# Nanobody edits against a bacterial holo-[acyl-carrier-protein] synthase

The target is a bacterial holo-[acyl-carrier-protein] synthase.

Target sequence: MILGLGIDLCDVRRMRRQLDNDPDGFAGAVFKPAEIAYCNSKHRPAEHFAARFAAKEAVVKALSAAGGEGSFWQDIEIIRTADGQPRVELGGRLRELADGLGAAGIHLSITHTDDMAAAVAVVEGAVEGPT

Starting nanobody, numbered sequentially along its chain: QVQLVETGGGLVQAGGSLRLSCAASGNISSGSQMGWYRQAPGKQRELVAAILGSGITNYADSVQGRFTISRDNAKNAVYLQMNSLTPEDTAVYFCNALDRSGGAVSLPEAYWGQGTQVTVSS

In silico complex, binder last:
């Protein structure tokens, strides 16, 4: 059963400008250290920062559609598994919220061009009760 | 445009307490977070505590149980009560507001104060 769905777009050029204008502050406020290290290791870091930001917002929107309250960007970590697939790890109150909503999984798809990143998140629940 | 001003830093002995205050001018959306970050010499800025307009809080593991964040939405202010301080808490503490985008094309916006020095002597 789908509990919530979220989609978000993030402008790569605006992300690049934000990172350039606040190099010591902005990334640390939104992204976790492992995310920052990953994105900065890439040929075009801003594309990867924009993709992760879009993913975080898509997850927030999907959880809000399932009845959630506000959340912190740093409670959402986008990680790369050994097979290269993006996964979501939730921390803090946001993990408790997802558990309380009956979330069995959060599915994530991410893509980007030179100029735009997009992400879709689906919060999947268990099978509905007997009625 | 949001402007943030911190107060309350200073020198304190280990085991002591300090209270930081931050006042914001300008509009901060109800979905935005406010918080405190700190930066020690030669280290990256790290989260200390954050709070939403709803009152939901988040703390770094290193300060859990010792620090308390609170927010006064009417005054657009955020506070950090720091107890049981250790020399490892020595850093410049920055007030932060993160503006949450809700549109189809999002762009995060971060606002920072100038920082206030906290020094904990052994």
């Amino acid at each position: 059963m789908i509990l919530g769905l979220g989609i978000d777009l993030c402008d790569v050029r605006r992300m690049r400008r934000q990172l350039d204008n606040d190099p010591d502050g902005f990334a640390g406020a939104v992204f976790k250290p492992a995310e920052i290290a990953y994105c900065n290791s890439k040929h075009r870091p801003a594309e990867h920062f924009a993709a992760r930001f879009a993913a975080k917002e898509a997850v927030v929107k999907a959880l809000s559609a399932a009845g959630g309250e506000g959340s912190f960007w740093q409670d959402i970590e986008i990680i790369r598994t050994a097979d290269g697939q993006p996964r979501v790890e939730l921390g803090g109150r946001l993990r408790e919220l997802a558990d309380g909503l009956g979330a069995a999984g959060i599915h994530l798809s991410i893509t980007h061009t030179d100029d735009m990143a997009a992400a879709v998140a689906v919060v999947e629940g268990a099978v509905e009760g007997p009625t | 445009q949001v402007q943030l001003v911190e107060t309350g830093g200073g020198l304190v002995q280990a085991g002591g307490s300090l209270r930081l205050s931050c006042a914001a001018s300008g509009n901060i959306s109800s979905g935005s977070q406010m918080g405190w970050y700190r930066q020690a010499p030669g280290k990256q800025r790290e989260l200390v505590a954050a709070i939403l307009g709803s009152g939901i809080t988040n703390y770094a593991d290193s300060v859990q149980g010792r620090f308390t964040i609170s927010r006064d939405n009417a005054k657009n202010a955020v506070y950090l009560q720091m107890n049981s301080l250790t020399p490892e808490d020595t850093a410049v503490y920055f007030c932060n507001a993160l503006d949450r985008s809700g549109g189809a094309v999002s762009l995060p916006e971060a606002y920072w104060g100038q920082g206030t020095q906290v020094t904990v002597s052994s």

All structures and binding effects described here are computed, not measured.

## CDR3 and the neighboring CDR2 positions

Trial 1 applies I51->K/A104->Q to the starting nanobody, the first incumbent, and the pair is predicted to be neutral. In CDR2, lysine only grazes target F72, as isoleucine does. In CDR3, glutamine adds a faint touch on target K61 to alanine's marginal one on D8. Both positions appear peripheral.

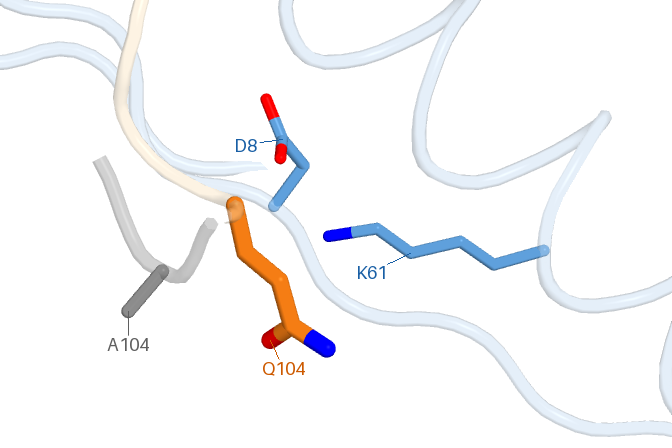
A104->Q beside target D8 and K61, with the old side chain gray, the new one orange and target residues blue. Each close-up shows one of several predicted models, with close polar atoms joined by dashes; the text counts only contacts that most of the models share.

Trial 2, S106->Y/E109->D in CDR3, ranks level with the incumbent. Serine 106 skims target F53, whereas tyrosine rests against target R14; the shorter aspartate gives up glutamate's slight contact with target Q18. An aromatic ring is a reasonable partner for arginine, but the exchange brings no net gain.

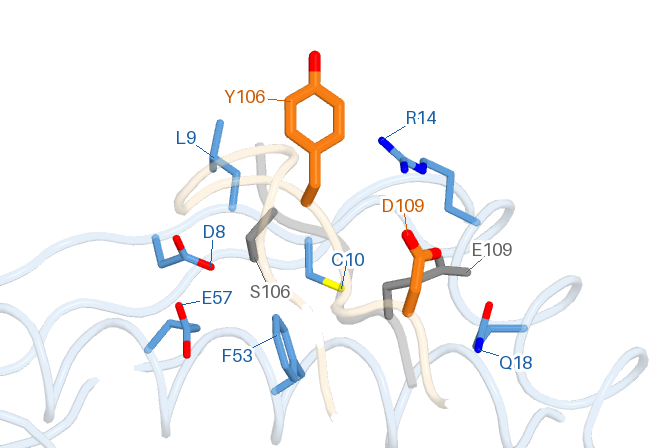
S106->Y/E109->D with target residues including R14, Q18 and F53.

In trial 3, S54->H/R100->I leaves predicted affinity essentially unchanged. Histidine brings CDR2 position 54 just within reach of target G70. In CDR3, isoleucine forfeits arginine's salt bridge to target E57 but still lies against W73. The charge pair therefore seems dispensable, at least here, where nonpolar contact with the tryptophan survives.

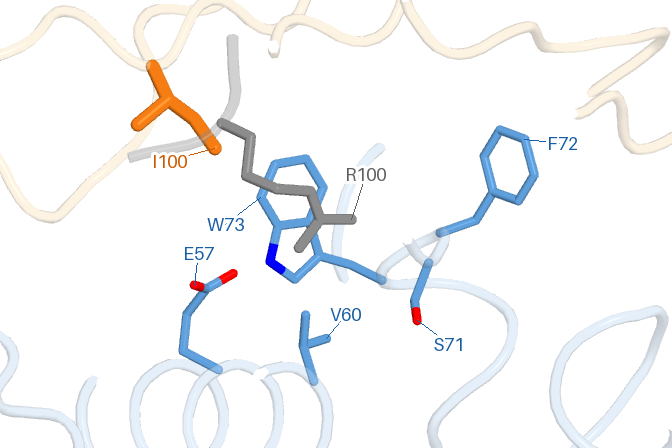
R100->I with target E57, W73 and nearby residues.

Trial 4 makes S106->F alone and is predicted to be neutral. Like tyrosine, phenylalanine trades serine's glancing contact with target F53 for a firmer one with R14. With or without a hydroxyl, a ring here offers no evident advantage.

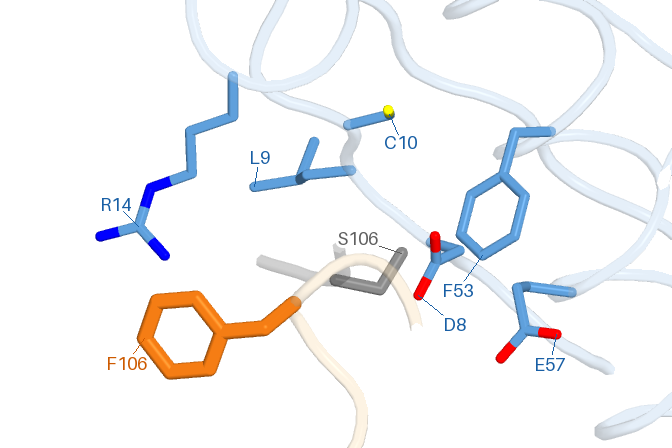
S106->F with target residues including R14, F53 and E57.

The T57->G/A104->V variant of trial 5 also ranks alongside the incumbent. CDR2 position 57 remains at the margin of target F72, and valine only brushes target D8 and K61. Binder I56 loses its contacts with target E69 and F72, without an apparent net cost.

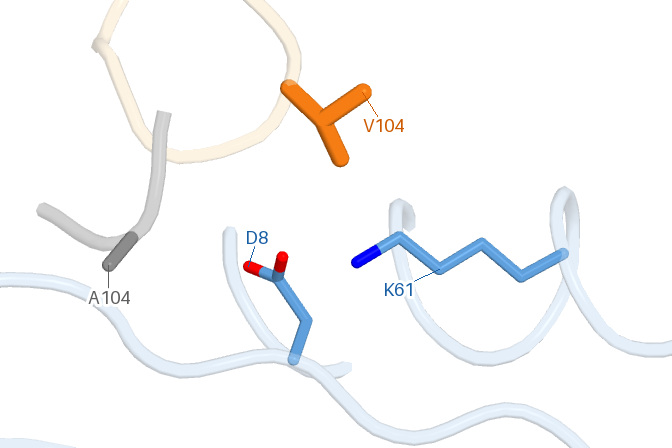
A104->V near target D8 and K61, with the old binder laid onto the new pose.

Trial 6 combines S106->N/P108->I, with no appreciable change in predicted affinity. Asparagine makes only fleeting contacts with target D8, L9, C10, F53 and K61. Isoleucine retains proline's backbone hydrogen bond to target Q18 and its contacts with F53 and W73, but no longer meets F26. Binder I56 also slips off target E69. The starting nanobody remains the incumbent.

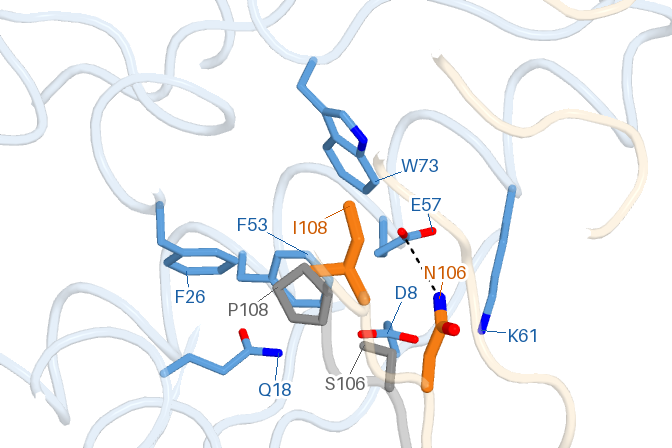
S106->N/P108->I with target residues including Q18, F26, F53 and W73.

## The surfaces around target F72, W73 and R14

Trial 7, N58->S/E109->T, yields a better predicted binder, and both edits are carried forward. Serine in CDR2 does what asparagine does, touching target F72 and hydrogen-bonding to D75, while threonine stays as marginal to target Q18 as glutamate.

The differences lie elsewhere. Binder L107 gains contact with target Q18, and framework W112 switches its hydrogen bond from target D22 to the backbone of G25. Binder Y37 and L52 lose side-chain contact with target A29 and S71, respectively. The smaller residues may let the nanobody settle differently, but neither edit can be credited alone.

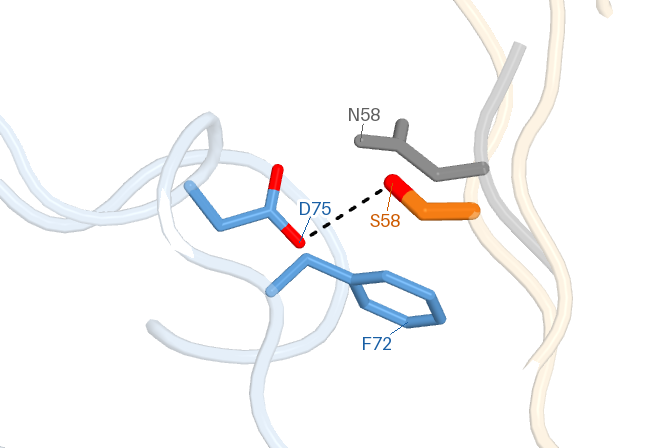
N58->S beside target F72 and D75.

With P108->L in trial 8, predicted affinity decreases. Leucine makes a backbone hydrogen bond to target Q18 and keeps F53 and W73, but loses proline's contact with F26. Binder S58 also loses its bond to target D75, and binder L107 leaves target F53. Since the earlier isoleucine variant loses F26 without penalty, these wider disturbances are the likelier cause.

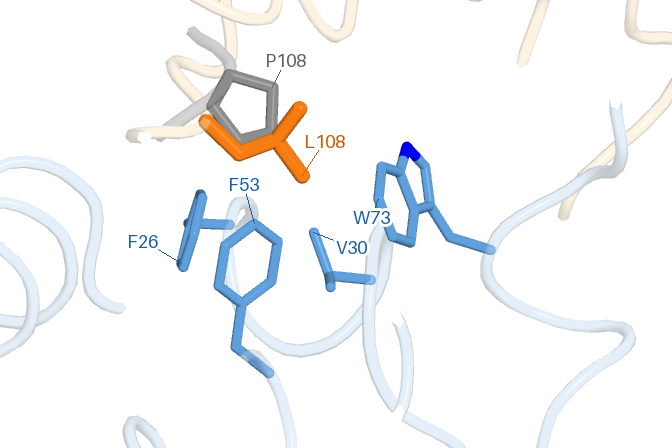
P108->L among target F26, V30, F53 and W73.

Trial 9 introduces R100->P/T109->S and ranks lower. The salt bridge to target E57 disappears, and neither new residue holds a lasting target contact, although binder V105 now reaches target L9. The isoleucine variant tolerates losing that bridge, so charge alone is a poor explanation. Proline may constrain CDR3 unhelpfully, though a contribution from serine cannot be excluded.

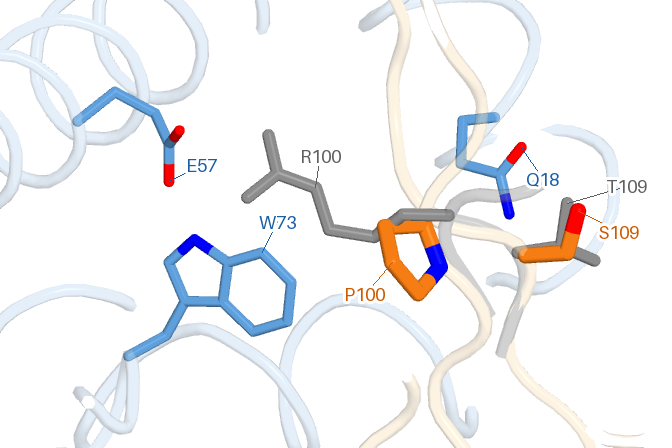
R100->P/T109->S with target Q18, E57 and W73.

The L52->M/L107->F pair in trial 10 is computed to be unfavorable. In CDR2, methionine keeps target F72 but loses leucine's contact with G70. In CDR3, phenylalanine preserves target R14, M15 and Q18 while exchanging F53 for C10. Framework Y37 regains contact with target A29, but binder W112 loses its bond to the target G25 backbone. Both edits preserve hydrophobicity, which suggests a problem of shape at one or both sites.

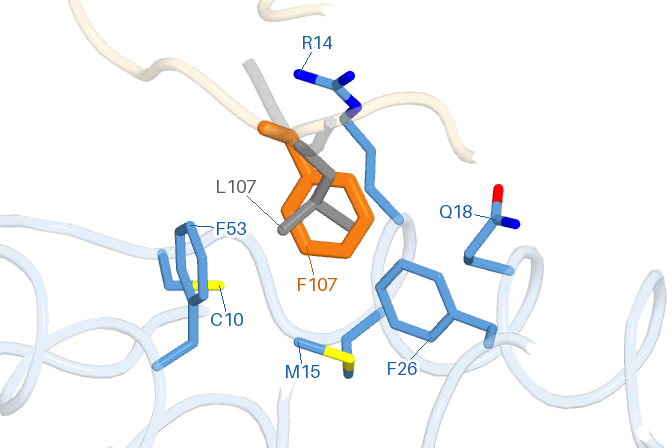
L107->F with target C10, R14, M15, Q18, F26 and F53.

Trial 11, Q33->G/S58->F, produces a poorer predicted binder. Glycine removes the CDR1 contact with target F72. Phenylalanine spreads across target S71, F72, D75 and R93, but its side chain cannot hydrogen-bond to D75. Framework Y37 and L47 gain contacts, while binder L52 and I56 both lose target F72. The ring may displace its CDR2 neighbors, although the two edits' effects are not separated.

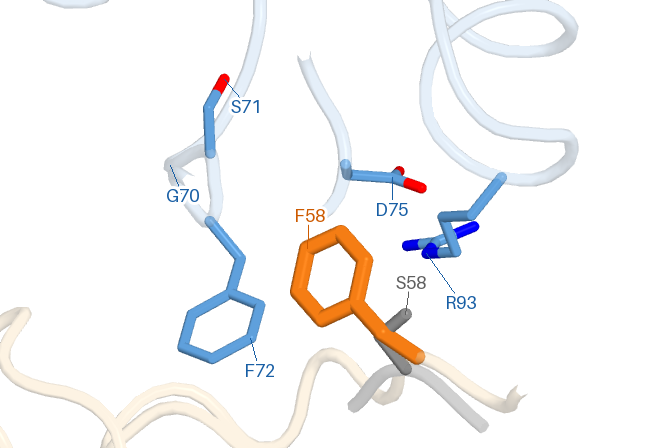
S58->F with target G70, S71, F72, D75 and R93.

## The CDR3 segment facing target R14

In trial 12, S54->N/V105->G ranks higher and becomes the incumbent. Neither serine nor asparagine at position 54 engages the target consistently. Valine 105 merely grazes target R14, whereas glycine hydrogen-bonds to it through the backbone, plausibly because it permits conformations that a branched residue resists. In the framework, Y37 gains contact with target Q74 and D61 forms a salt bridge with target R95. The contacts point toward glycine, but the gain belongs to the pair.

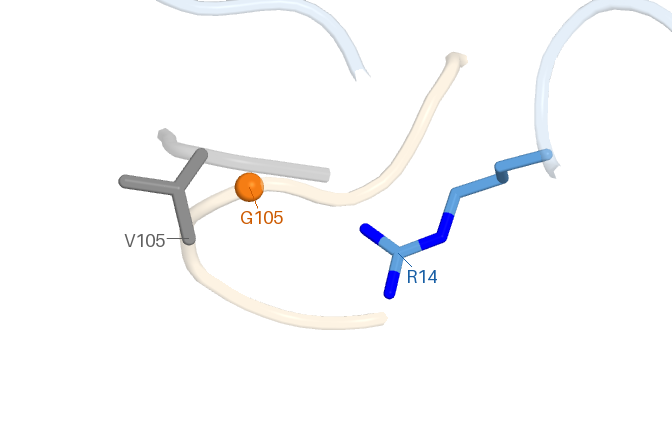
V105->G beside target R14.

Trial 13 returns to S106->F, and on this incumbent it is predicted to be deleterious. The ring again lies against target R14, which serine only skims, but the framework contacts from Y37 to target Q74 and from D61 to target R95 vanish. The starting design lacks both contacts, which may explain why the same edit is neutral there.

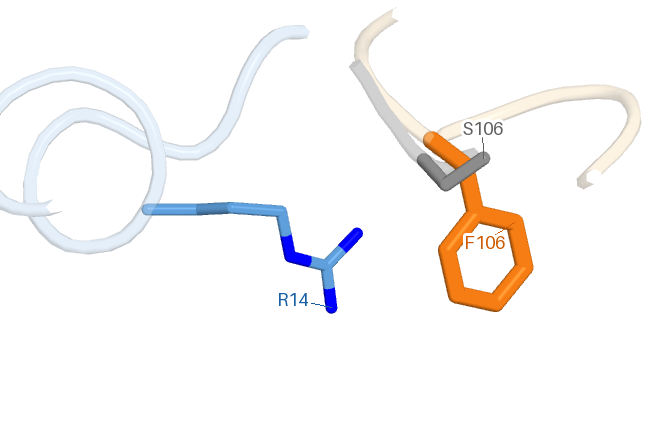
S106->F beside target R14.

Predicted affinity decreases in trial 14 with N54->S/G105->I. Position 54 is again disengaged with either residue. Isoleucine loses the backbone bond to target R14 and makes no stable contact in its place, although binder L98 picks up target V30. With valine and isoleucine both lacking that bond, branching at 105 seems a likely obstacle, though position 54 changes alongside it each time.

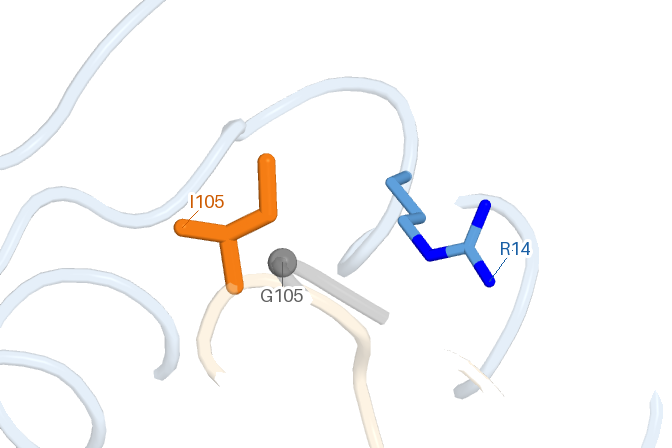
G105->I beside target R14.

## CDR2 against target E69, D75 and R93

The single edit I56->L in trial 15 is computed to be favorable and is retained. Leucine meets the same target residues as isoleucine: E69, F72 and R93. Its neighbors, however, gain hydrogen bonds, binder N54 to target E69 and the binder T57 backbone to target R93. Moving the side-chain branch one carbon away from the backbone probably lets CDR2 sit closer to these polar partners.

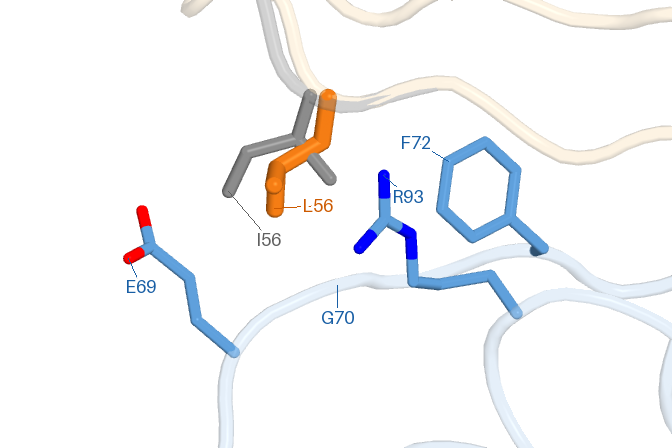
I56->L with target E69, G70, F72 and R93.

Trial 16, S58->I, ranks far below the incumbent. By this stage serine touches target F72 and R93 and hydrogen-bonds to both D75 and the R93 backbone. Isoleucine lies against F72 and D75 but makes neither bond, leaving a nonpolar group beside a carboxylate.

The binder also loses the links from N54 to target E69, D61 to target R95 and G105 to target R14. New contacts from binder Q33, Y37 and L56 do not compensate. Position 58 appears to need a compact hydrogen-bonding residue that supports the wider pose.

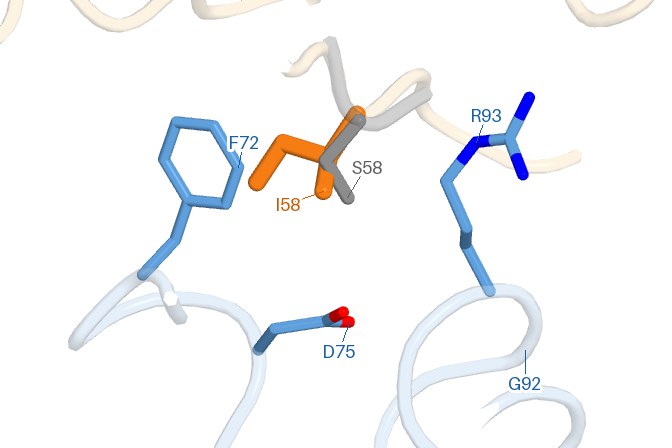
S58->I with target F72, D75, G92 and R93.

## CDR3 against target M15, Q18 and F26

Trial 17 tests L107->F alone, and it is predicted to be neutral. Phenylalanine keeps leucine's contacts with target R14, M15, Q18, F26 and F53 and adds C10, while binder P108 loses its backbone bond to target Q18. These changes may offset each other. The result hints that L52->M causes the decline in trial 10, although the incumbent differs.

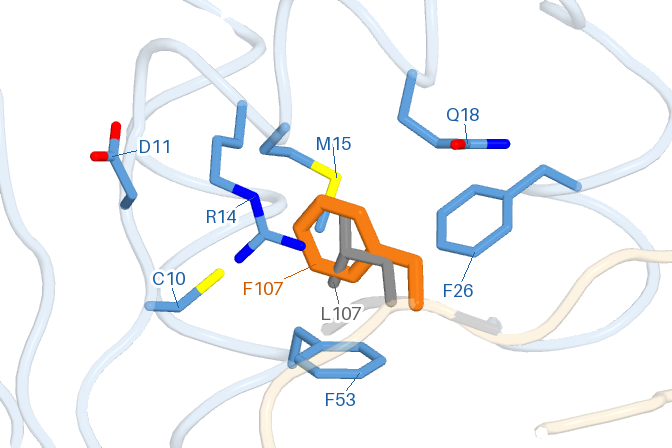
L107->F with target residues including C10, M15, Q18, F26 and F53.

In trial 18, L107->Y/P108->N gives a much poorer predicted binder. Tyrosine touches target R14 and hydrogen-bonds to Q18, but abandons M15, F26 and F53. Asparagine keeps target F53 and W73 while losing F26 and the backbone bond to Q18. Binder Q33 and Y37 find new contacts, but those from Y37, Q44 and N54 to target Q74, P33 and E69, respectively, disappear. Adding polar groups to this largely hydrophobic patch is a plausible cause, with each edit's share unresolved.

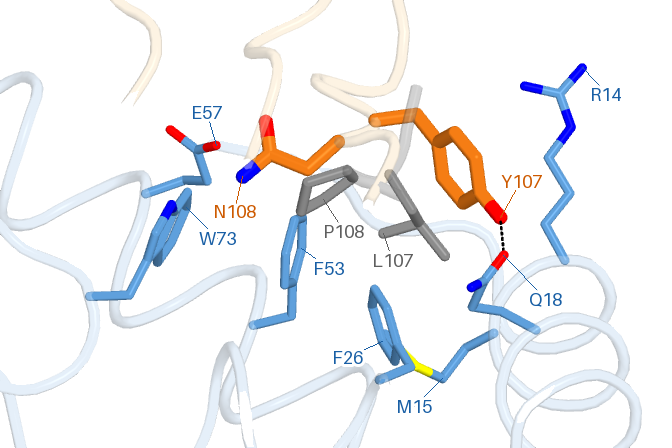
L107->Y/P108->N with target residues including M15, Q18, F26, F53 and W73.

## The resulting interface

The best design is the incumbent from trial 15, carrying S54->N/I56->L/N58->S/V105->G/E109->T. It ranks far above the starting nanobody, and its interface is predicted with confidence.

Final sequence: QVQLVETGGGLVQAGGSLRLSCAASGNISSGSQMGWYRQAPGKQRELVAAILGNGLTSYADSVQGRFTISRDNAKNAVYLQMNSLTPEDTAVYFCNALDRSGGAGSLPTAYWGQGTQVTVSS

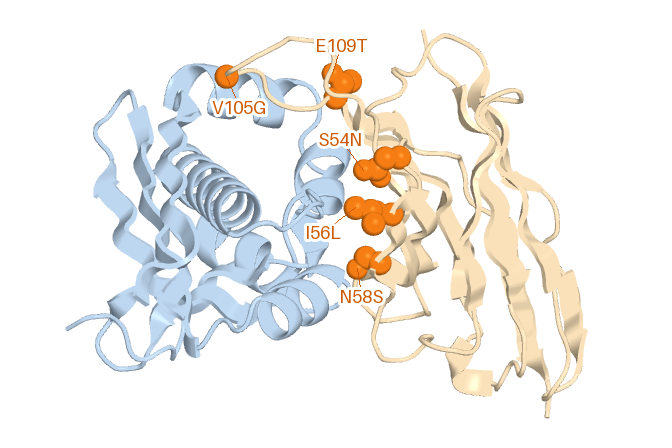
The final complex, with the target pale blue, the binder pale orange and side chains that differ from the start as orange spheres.

In CDR2, the predictions favor nonpolar cover for target F72, supplied by binder A50, L52 and L56, with leucine preferred to isoleucine at 56. Hydrogen bonds border this patch: binder N54 to target E69, the T57 backbone to target R93, and S58 to target D75 and the R93 backbone. Position 58 should stay small and polar, since both variants with a hydrophobic residue there rank lower.

In CDR3, the predictions favor hydrophobic residues against target M15, F26, F53 and W73: leucine or phenylalanine at 107 and proline at 108, supported by L98. Glycine at 105 accompanies a backbone bond to target R14. Binder R100 pairs with target E57, although an isoleucine variant is tolerated. The framework completes the interface, with Y37 and W112 at target A29 and G25, Y37 and L47 at target Q74, Q44 at target P33, and D61 paired with target R95.

On this incumbent, the predictions argue against polar residues at 107 and 108 together, and earlier trials caution against leucine at 108, a ring at 106 and, less certainly, proline at 100, methionine at 52 or branching at 105. Overall, they favor side chains that fit the target's aromatic patches while leaving the surrounding hydrogen bonds intact.